User: What surface of peptidyl-tRNA hydrolase does this minibinder cover?

Target: MASSGAELQILVQYLVLRKDLSKAPFSWPAGALVAQACHAATAALHLHRDHPHTAAYLRELGRMRKVVLEAPDETTLKELAETLQQKNIDHMLWLEQPENIATCIALRPYPKEEFLLQKALSQETSSGMLS

Starting binder: NEERARLRAEYYRRAEEIKDRYRAEKRAARRYYRRLGPDDAAVRRAFREEVADLMSEAIDELLDLADEYGVLYVELEDFDPSL

Predicted starting complex, target first:
């Protein structure tokens, strides 16, 4: 009855892709979009390869869970990257050349229970009630 | 084989049900907060926090479903928390 993996900690890698790249006027083919996710995910894993969660995630290649989300445009993606940086959430924002445009964010692997979306979408402001 | 194809179809059907509920809940939340005043920064912030909670709940359900069927990814559209 042994579980094929750590039962106490499920690790996931979040990816955020641009929804608009597949549509006019960009009309990027599926392969190009797949490449963006691969670039970002690979870079995030390499950049954080010494982190214990990344090491654990890669130790079980048959259990590399991904959560794929879509942002509507480049502006939303860049704003998310800024918030991730402010909140000290480890990520890679992939800038595709030669256009130098942001296409995908990948996080390093994190525990499923880390509440990353609450952190990423919340903004703390002591004076926010005045606006 | 035929059983595996049936299980794959069942997985996608159940995943779509979770996503449909998320979409409906997000629409209802957006409607509610727009009535409170979409130009108010505090209202926009409250909506963003509710969207984060709704997405987290949907992702948790999708991850549990994926694990039940041995699928190693989930997807959820529309990371746009704008009111």
């Amino acid at each position: 009855m042994a579980s094929s993996g750590a039962e106490l900690q499920i690790l996931v890698q979040y990816l955020v892709l641009r929804k608009d790249l597949s549509k006019a006027p960009f009309s990027w083919p599926a392969g190009a979009l797949v490449a963006q996710a691969c670039h970002a995910a690979t870079a995030a894993l390499h950049l954080h390869r010494d982190h214990p969660h990344t090491a654990a995630y890669l130790r079980e290649l048959g259990r590399m869970r991904k959560v794929v989300l879509e942002a509507p445009d480049e502006t939303t993606l860049k704003e998310l990257a800024e918030t991730l940086q402010q909140k000290n959430i480890d990520h890679m924002l992939w800038l595709e050349q030669p256009e130098n445009i942001a296409t995908c964010i990948a996080l390093r692997p994190y525990p499923k229970e880390e509440f990353l979306l609450q952190k990423a979408l919340s903004q703390e402001t002591s004076s926010g009630m005045l606006s | 084989n035929e059983e595996r194809a049936r299980l794959r179809a069942e997985y996608y059907r159940r995943a779509e049900e979770i996503k449909d509920r998320y979409r409906a809940e997000k629409r209802a939340a957006r409607r509610y907060y727009r009535r409170l005043g979409p130009d108010d920064a505090a209202v926009r912030r409250a909506f963003r926090e509710e969207v984060a909670d709704l997405m987290s709940e949907a992702i948790d359900e999708l991850l549990d479903l994926a694990d039940e069927y041995g699928v190693l990814y989930v997807e959820l559209e529309d990371f746009d928390p704008s009111l």

Reply: It covers the target's strand from Arg65 to Ala71 and a neighboring helical patch bearing Leu117, Gln118 and Leu121. The binder's second helix lies across this surface, forming salt bridges with target Arg65 and Lys112, while its tail hydrogen-bonds along the strand's backbone. All structures and binding effects here are computed, so they are plausible estimates rather than measurements.

User: Trial 1 gives the binder p.Arg31Glu, p.Arg34Glu, p.Asp39Gly and p.Ile59Glu. What happens?

Reply: The variant is predicted to bind more weakly, and no reliable placement emerges. Of these residues, only Ile59 starts with a steady contact, against target Val67. A charge there may be costly, though its effect is not isolated.

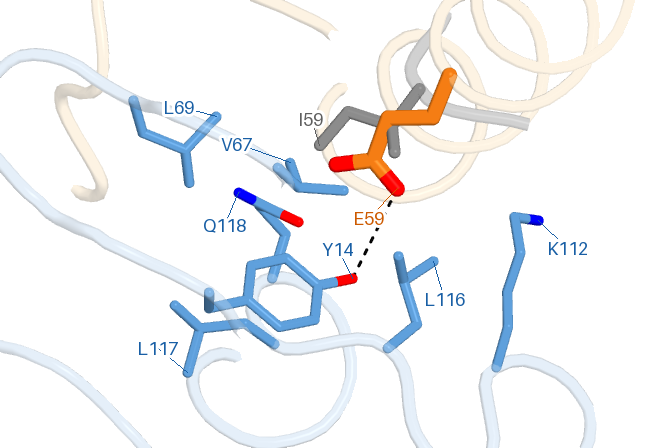
Binder p.Ile59Glu near target Val67 and Leu69, with the old side chain gray, the new one orange and target residues blue. Throughout, dashed lines are the polar contacts of just the one model drawn; a bond that most other predictions lack is treated as absent in the text.

User: What about trial 2, with p.Ala42Met, p.Ala52Arg, p.Ile59Thr and p.Asp78Thr?

Reply: The modelled interface deteriorates sharply, leaving the pose uncertain. Arginine may crowd target Gln118 and Leu121, where binder Ala52 fits, and threonine offers target Val67 less nonpolar surface. The starting binder remains the working design.

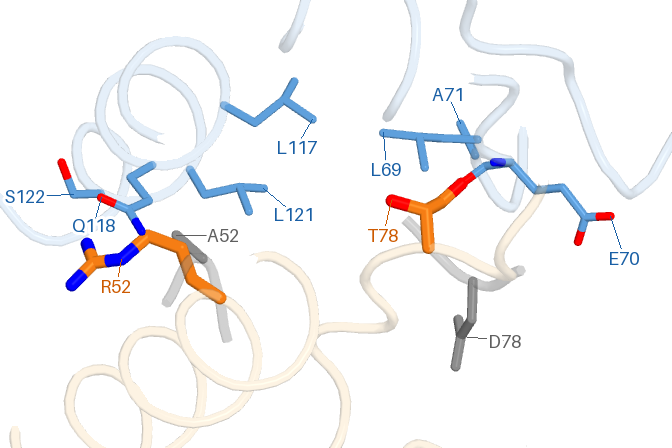
Binder p.Ala52Arg and p.Asp78Thr with target Glu70, Gln118 and Leu121.

User: Trial 3 alters the tail with p.Leu72Gly, p.Leu76Met, p.Glu77Val and p.Phe79Tyr. How does it fare?

Reply: The modelled interaction gets stronger, and this becomes the working design. Binder Tyr79 keeps phenylalanine's contacts with target Leu69, Leu80 and Leu121 and adds target Thr76, which may help. Binder Gly72 gives up packing against target Arg63, but the tail's backbone hydrogen bonds persist.

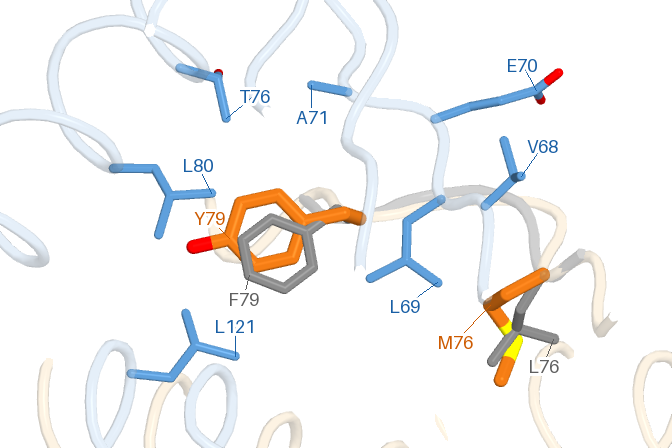
Binder p.Phe79Tyr and p.Leu76Met with target Val68, Thr76 and Leu80.

User: And trial 4, p.Ala52Gly with p.Asp64Leu?

Reply: Predicted binding is essentially unchanged, so neither is kept. Binder Gly52 only grazes target Gln118 and Leu121, and binder Leu64 loses the salt bridge to target Lys112. Renewed contact between binder Leu63 and target Val12 may compensate.

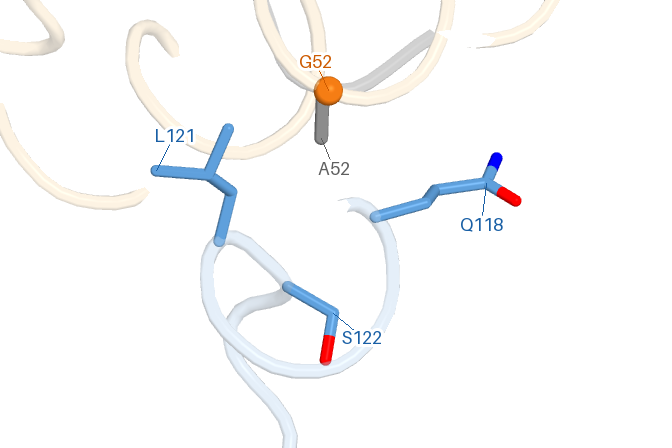
Binder p.Ala52Gly beside target Gln118 and Leu121.

User: What comes of p.Arg48Phe, p.Val77Leu and p.Pro81Arg in trial 5?

Reply: The set is computed to be unfavorable. Phe48 meets target Ser122 and Glu124, while Leu77 and Arg81 gain hydrogen bonds to the target's backbone. Binder Asp80 leaves target Pro72, but the contacts do not readily explain the decline.

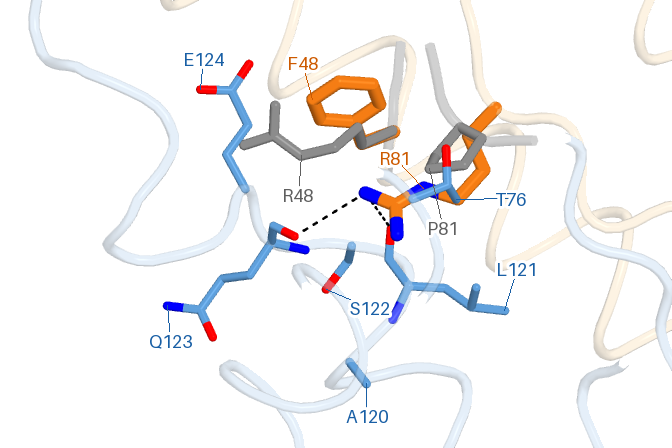
Binder p.Pro81Arg and p.Arg48Phe near target Leu121 through Glu124.

User: Trial 6 pairs p.Ala52Gly with p.Met55Leu. What is the result?

Reply: The pair is predicted to boost binding greatly and joins the working design. In the binder's helix, Met55 only brushes the target, whereas Leu55 rests against target Leu117. Binder Asp60 also gains a salt bridge to target Lys112. Branched leucine may fit this nonpolar patch better, although glycine could contribute a benefit masked in trial 4.

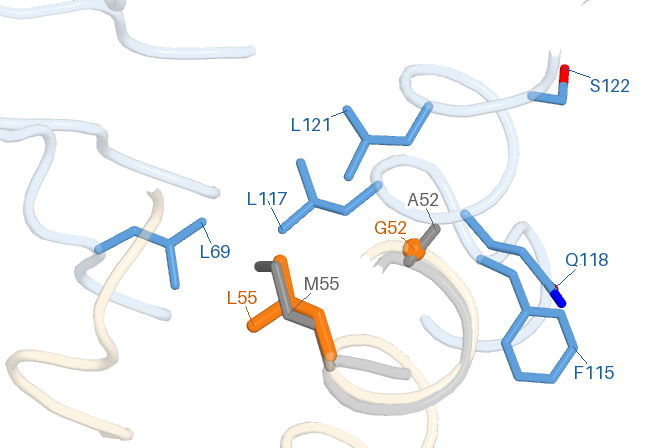
Binder p.Ala52Gly and p.Met55Leu with target Leu117, Gln118 and Leu121.

User: How about p.Asp53Glu, p.Ser56Ala and p.Glu75Gly in trial 7?

Reply: The modelled interface improves, and all three substitutions carry forward. Glu53 loses aspartate's hydrogen bond to target Gln118, but Ala56 settles against target Phe115 and Gln118, which serine only skims. A small nonpolar group plausibly suits that spot. Gly75 stays peripheral, while its neighbors Tyr73 and Met76 gain packing against target Val68 and Leu17, respectively.

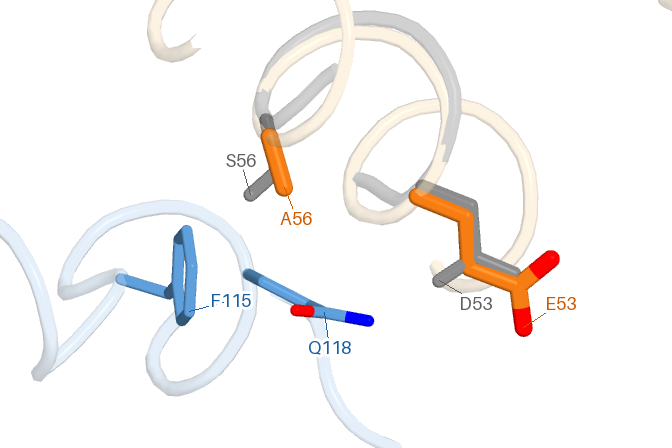
Binder p.Ser56Ala and p.Asp53Glu beside target Phe115 and Gln118.

User: Trial 8 brings p.Ala46Val, p.Gly52Asp, p.Leu63Asp and p.Gly72Ser. What follows?

Reply: The modelled interaction gets much weaker. Binder Asp63 forms a salt bridge with target Arg65 but abandons leucine's contacts with target Val12 and Val67. Asp52 meets target Leu121, while binder Arg48 and Val51 lose it. Replacing nonpolar packing with charge probably costs more than the bridge returns.

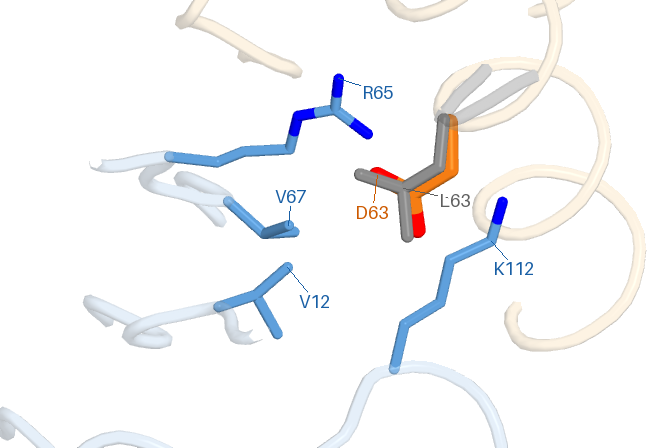
Binder p.Leu63Asp among target Val12, Arg65, Val67 and Lys112.

User: And trial 9, with p.Arg48Gln, p.Glu53Leu, p.Val74Phe and p.Asp78Ile?

Reply: This variant is predicted to bind far more weakly. Binder Val74 makes backbone hydrogen bonds with target Lys66 and Val68, but Phe74 hardly reaches them, and binder Gly72 loses its bond too. The bulky ring may pry the tail off the strand.

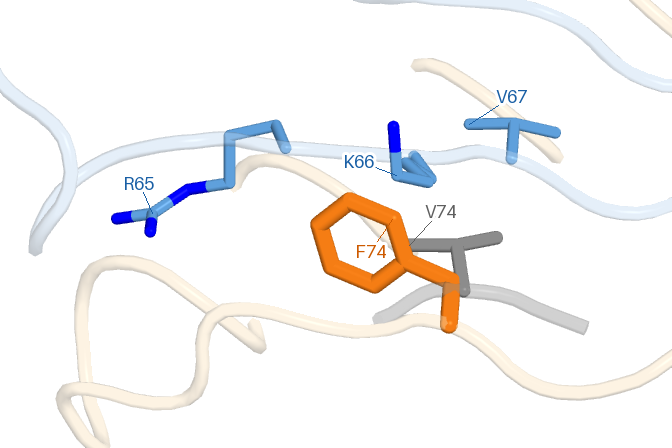
Binder p.Val74Phe beside target Arg65, Lys66 and Val67.

User: What do p.Leu63Val, p.Asp78His and p.Tyr79Arg do in trial 10?

Reply: They are computed to be strongly unfavorable, with no trustworthy pose. Arginine presumably suits the target leucines around binder Tyr79 poorly, and the shorter valine may underfill the space beside target Val12.

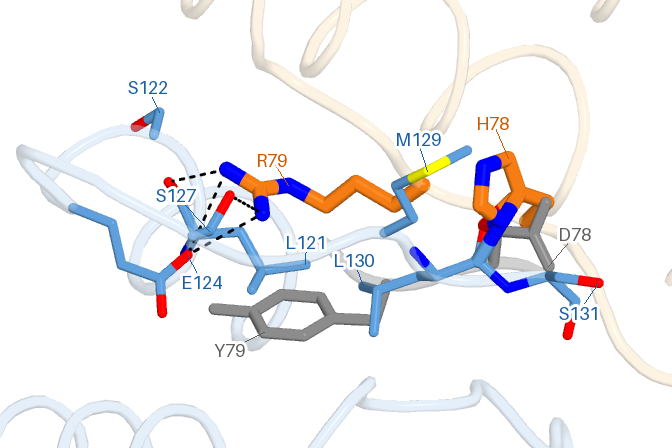
Binder p.Tyr79Arg and p.Asp78His with target Leu121, Met129 and Leu130.

User: Trial 11 introduces p.Arg48Pro, p.Glu49Asp and p.Val77Arg. How does that go?

Reply: The modelled interface deteriorates severely, and its new contacts cannot be assigned. Proline may disrupt the binder's helix near target Leu121, while arginine replaces a valine that lies against nonpolar target Leu69.

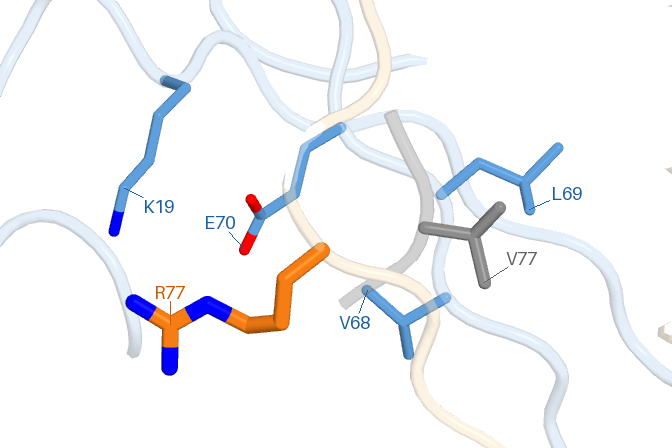
Binder p.Val77Arg near target Lys19, Leu69 and Glu70.

User: What about p.Met76Leu and p.Val77Glu in trial 12?

Reply: Restoring these starting residues is predicted to diminish binding greatly. Binder Leu76 takes over valine's contacts with target Val68 and Leu69 but lacks methionine's reach to target Leu17. Glu77 lies against target Glu70 without valine's backbone bonds. The tail seems to slip along the strand, bringing like charges together.

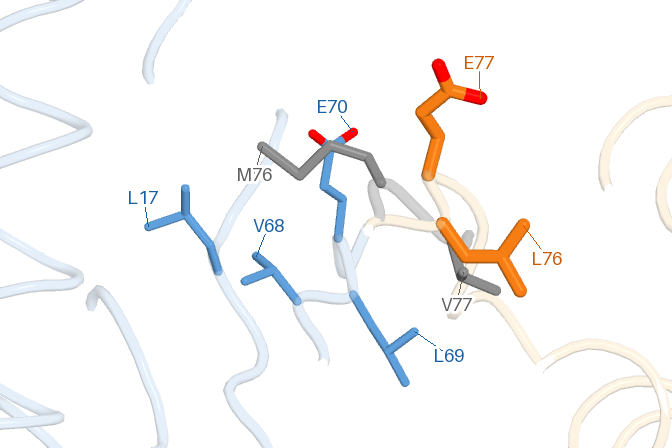
Binder p.Met76Leu and p.Val77Glu with target Leu17, Leu69 and Glu70.

User: And p.Arg45Pro, p.Met76Phe and p.Val77Arg in trial 13?

Reply: The modelled interaction gets far weaker. Pro45 loses a hydrogen bond to target Gln123, and binder Phe76 misses target Leu17. Arg77 forms a salt bridge with target Glu70, but approaches positive target Lys19 and loses valine's backbone bonds. Both charges at binder position 77 accompany large declines, suggesting that strand pairing matters more than charge matching.

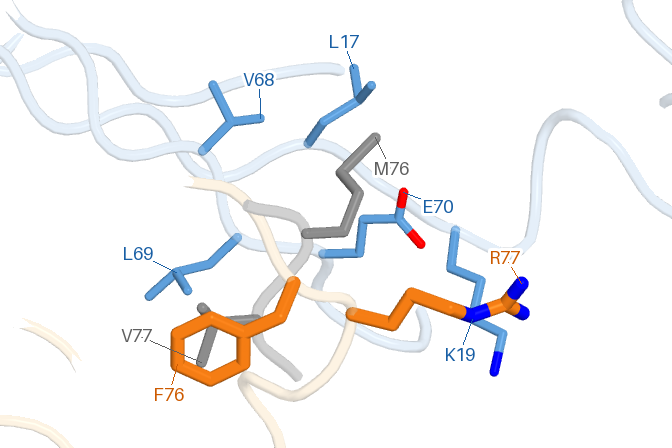
Binder p.Met76Phe and p.Val77Arg with target Leu17, Lys19 and Glu70.

User: Trial 14 combines p.Gly52Gln, p.Gly72Glu and p.Tyr79Asn. What is the outcome?

Reply: The combination is computed to be highly unfavorable, and the binder's placement is unresolved. Small, polar asparagine probably cannot replace the aromatic ring against target Leu69, Leu80 and Leu121, though losing either glycine may also matter.

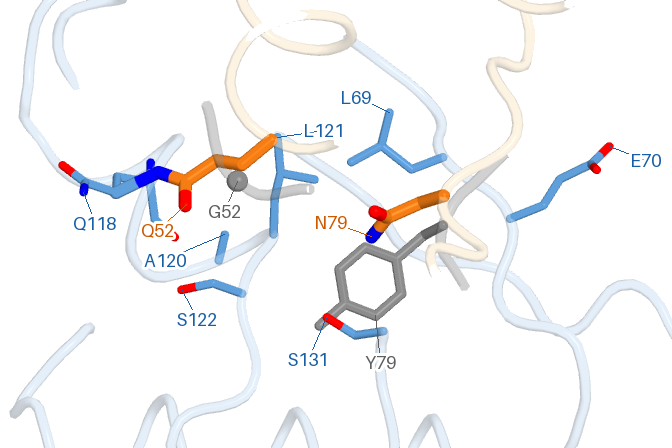
Binder p.Tyr79Asn and p.Gly52Gln with target Leu69, Gln118 and Leu121.

User: How does trial 15 fare, with p.Glu49Pro, p.Leu63Lys and p.Asp80Glu?

Reply: It is predicted to bind much more weakly, without a dependable pose. Lysine would put a positive charge between the target's valines and its Lys112, and proline could distort the binder's helix.

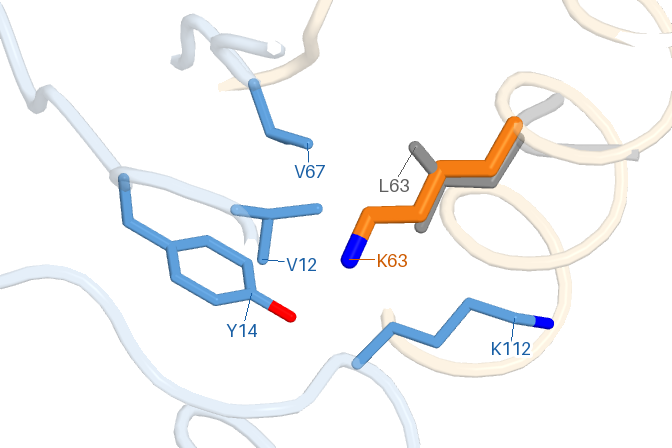
Binder p.Leu63Lys, overlaid on the working design's pose, near target Val12, Val67 and Lys112.

User: What happens with p.Leu63Phe, p.Val77Phe, p.Tyr79Phe and p.Asp80Leu in trial 16?

Reply: These substitutions are predicted to diminish binding steeply, leaving the contacts uncertain. Binder Phe79 fits in the starting design, so crowding by the other new rings, or losing aspartate beside target Pro72, seems a likelier cause.

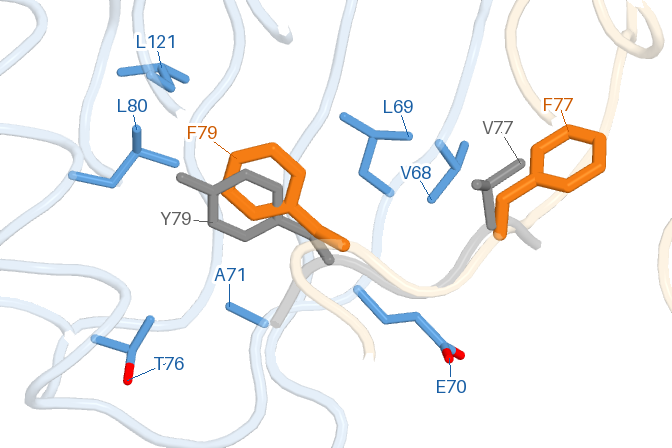
Binder p.Tyr79Phe and p.Val77Phe with target Leu69, Thr76 and Leu80.

User: Which design comes out best overall?

Reply: The working design from trial 7, which also carries the substitutions of trials 3 and 6. It is predicted to bind far more tightly than the start, with a confidently modelled interface.

Final binder: NEERARLRAEYYRRAEEIKDRYRAEKRAARRYYRRLGPDDAAVRRAFREEVGELLAEAIDELLDLADEYGVGYVGMVDYDPSL

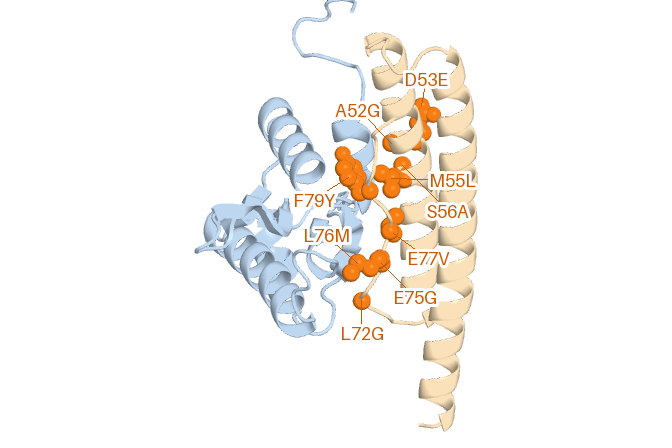
The final complex, with the target pale blue, the binder pale orange and side chains that differ from the start as orange spheres.

User: What does this target want from a binder?

Reply: Because substitutions come in groups, individual preferences are inferences. Along the binder's helix, the predictions favor small residues at 52 and 56 near target Gln118, and aliphatic Leu55, Ile59 and Leu63 against target Leu117, Val67 and Val12. Binder aspartates 60, 64 and 67 complement target Lys112 and Arg65.

In the binder's tail, they favor backbone pairing with the target's strand through Gly72, Val74, Val77 and Tyr79, with Met76 reaching target Leu17 and an aromatic ring at 79 among the target's leucines.

They disfavor charges at binder positions 59, 63, 77 and 79, bulky rings at 63, 74, 76 and 77, and prolines in the contacting helix. Added salt bridges or nonpolar bulk appear unable to make up for lost packing and backbone pairing.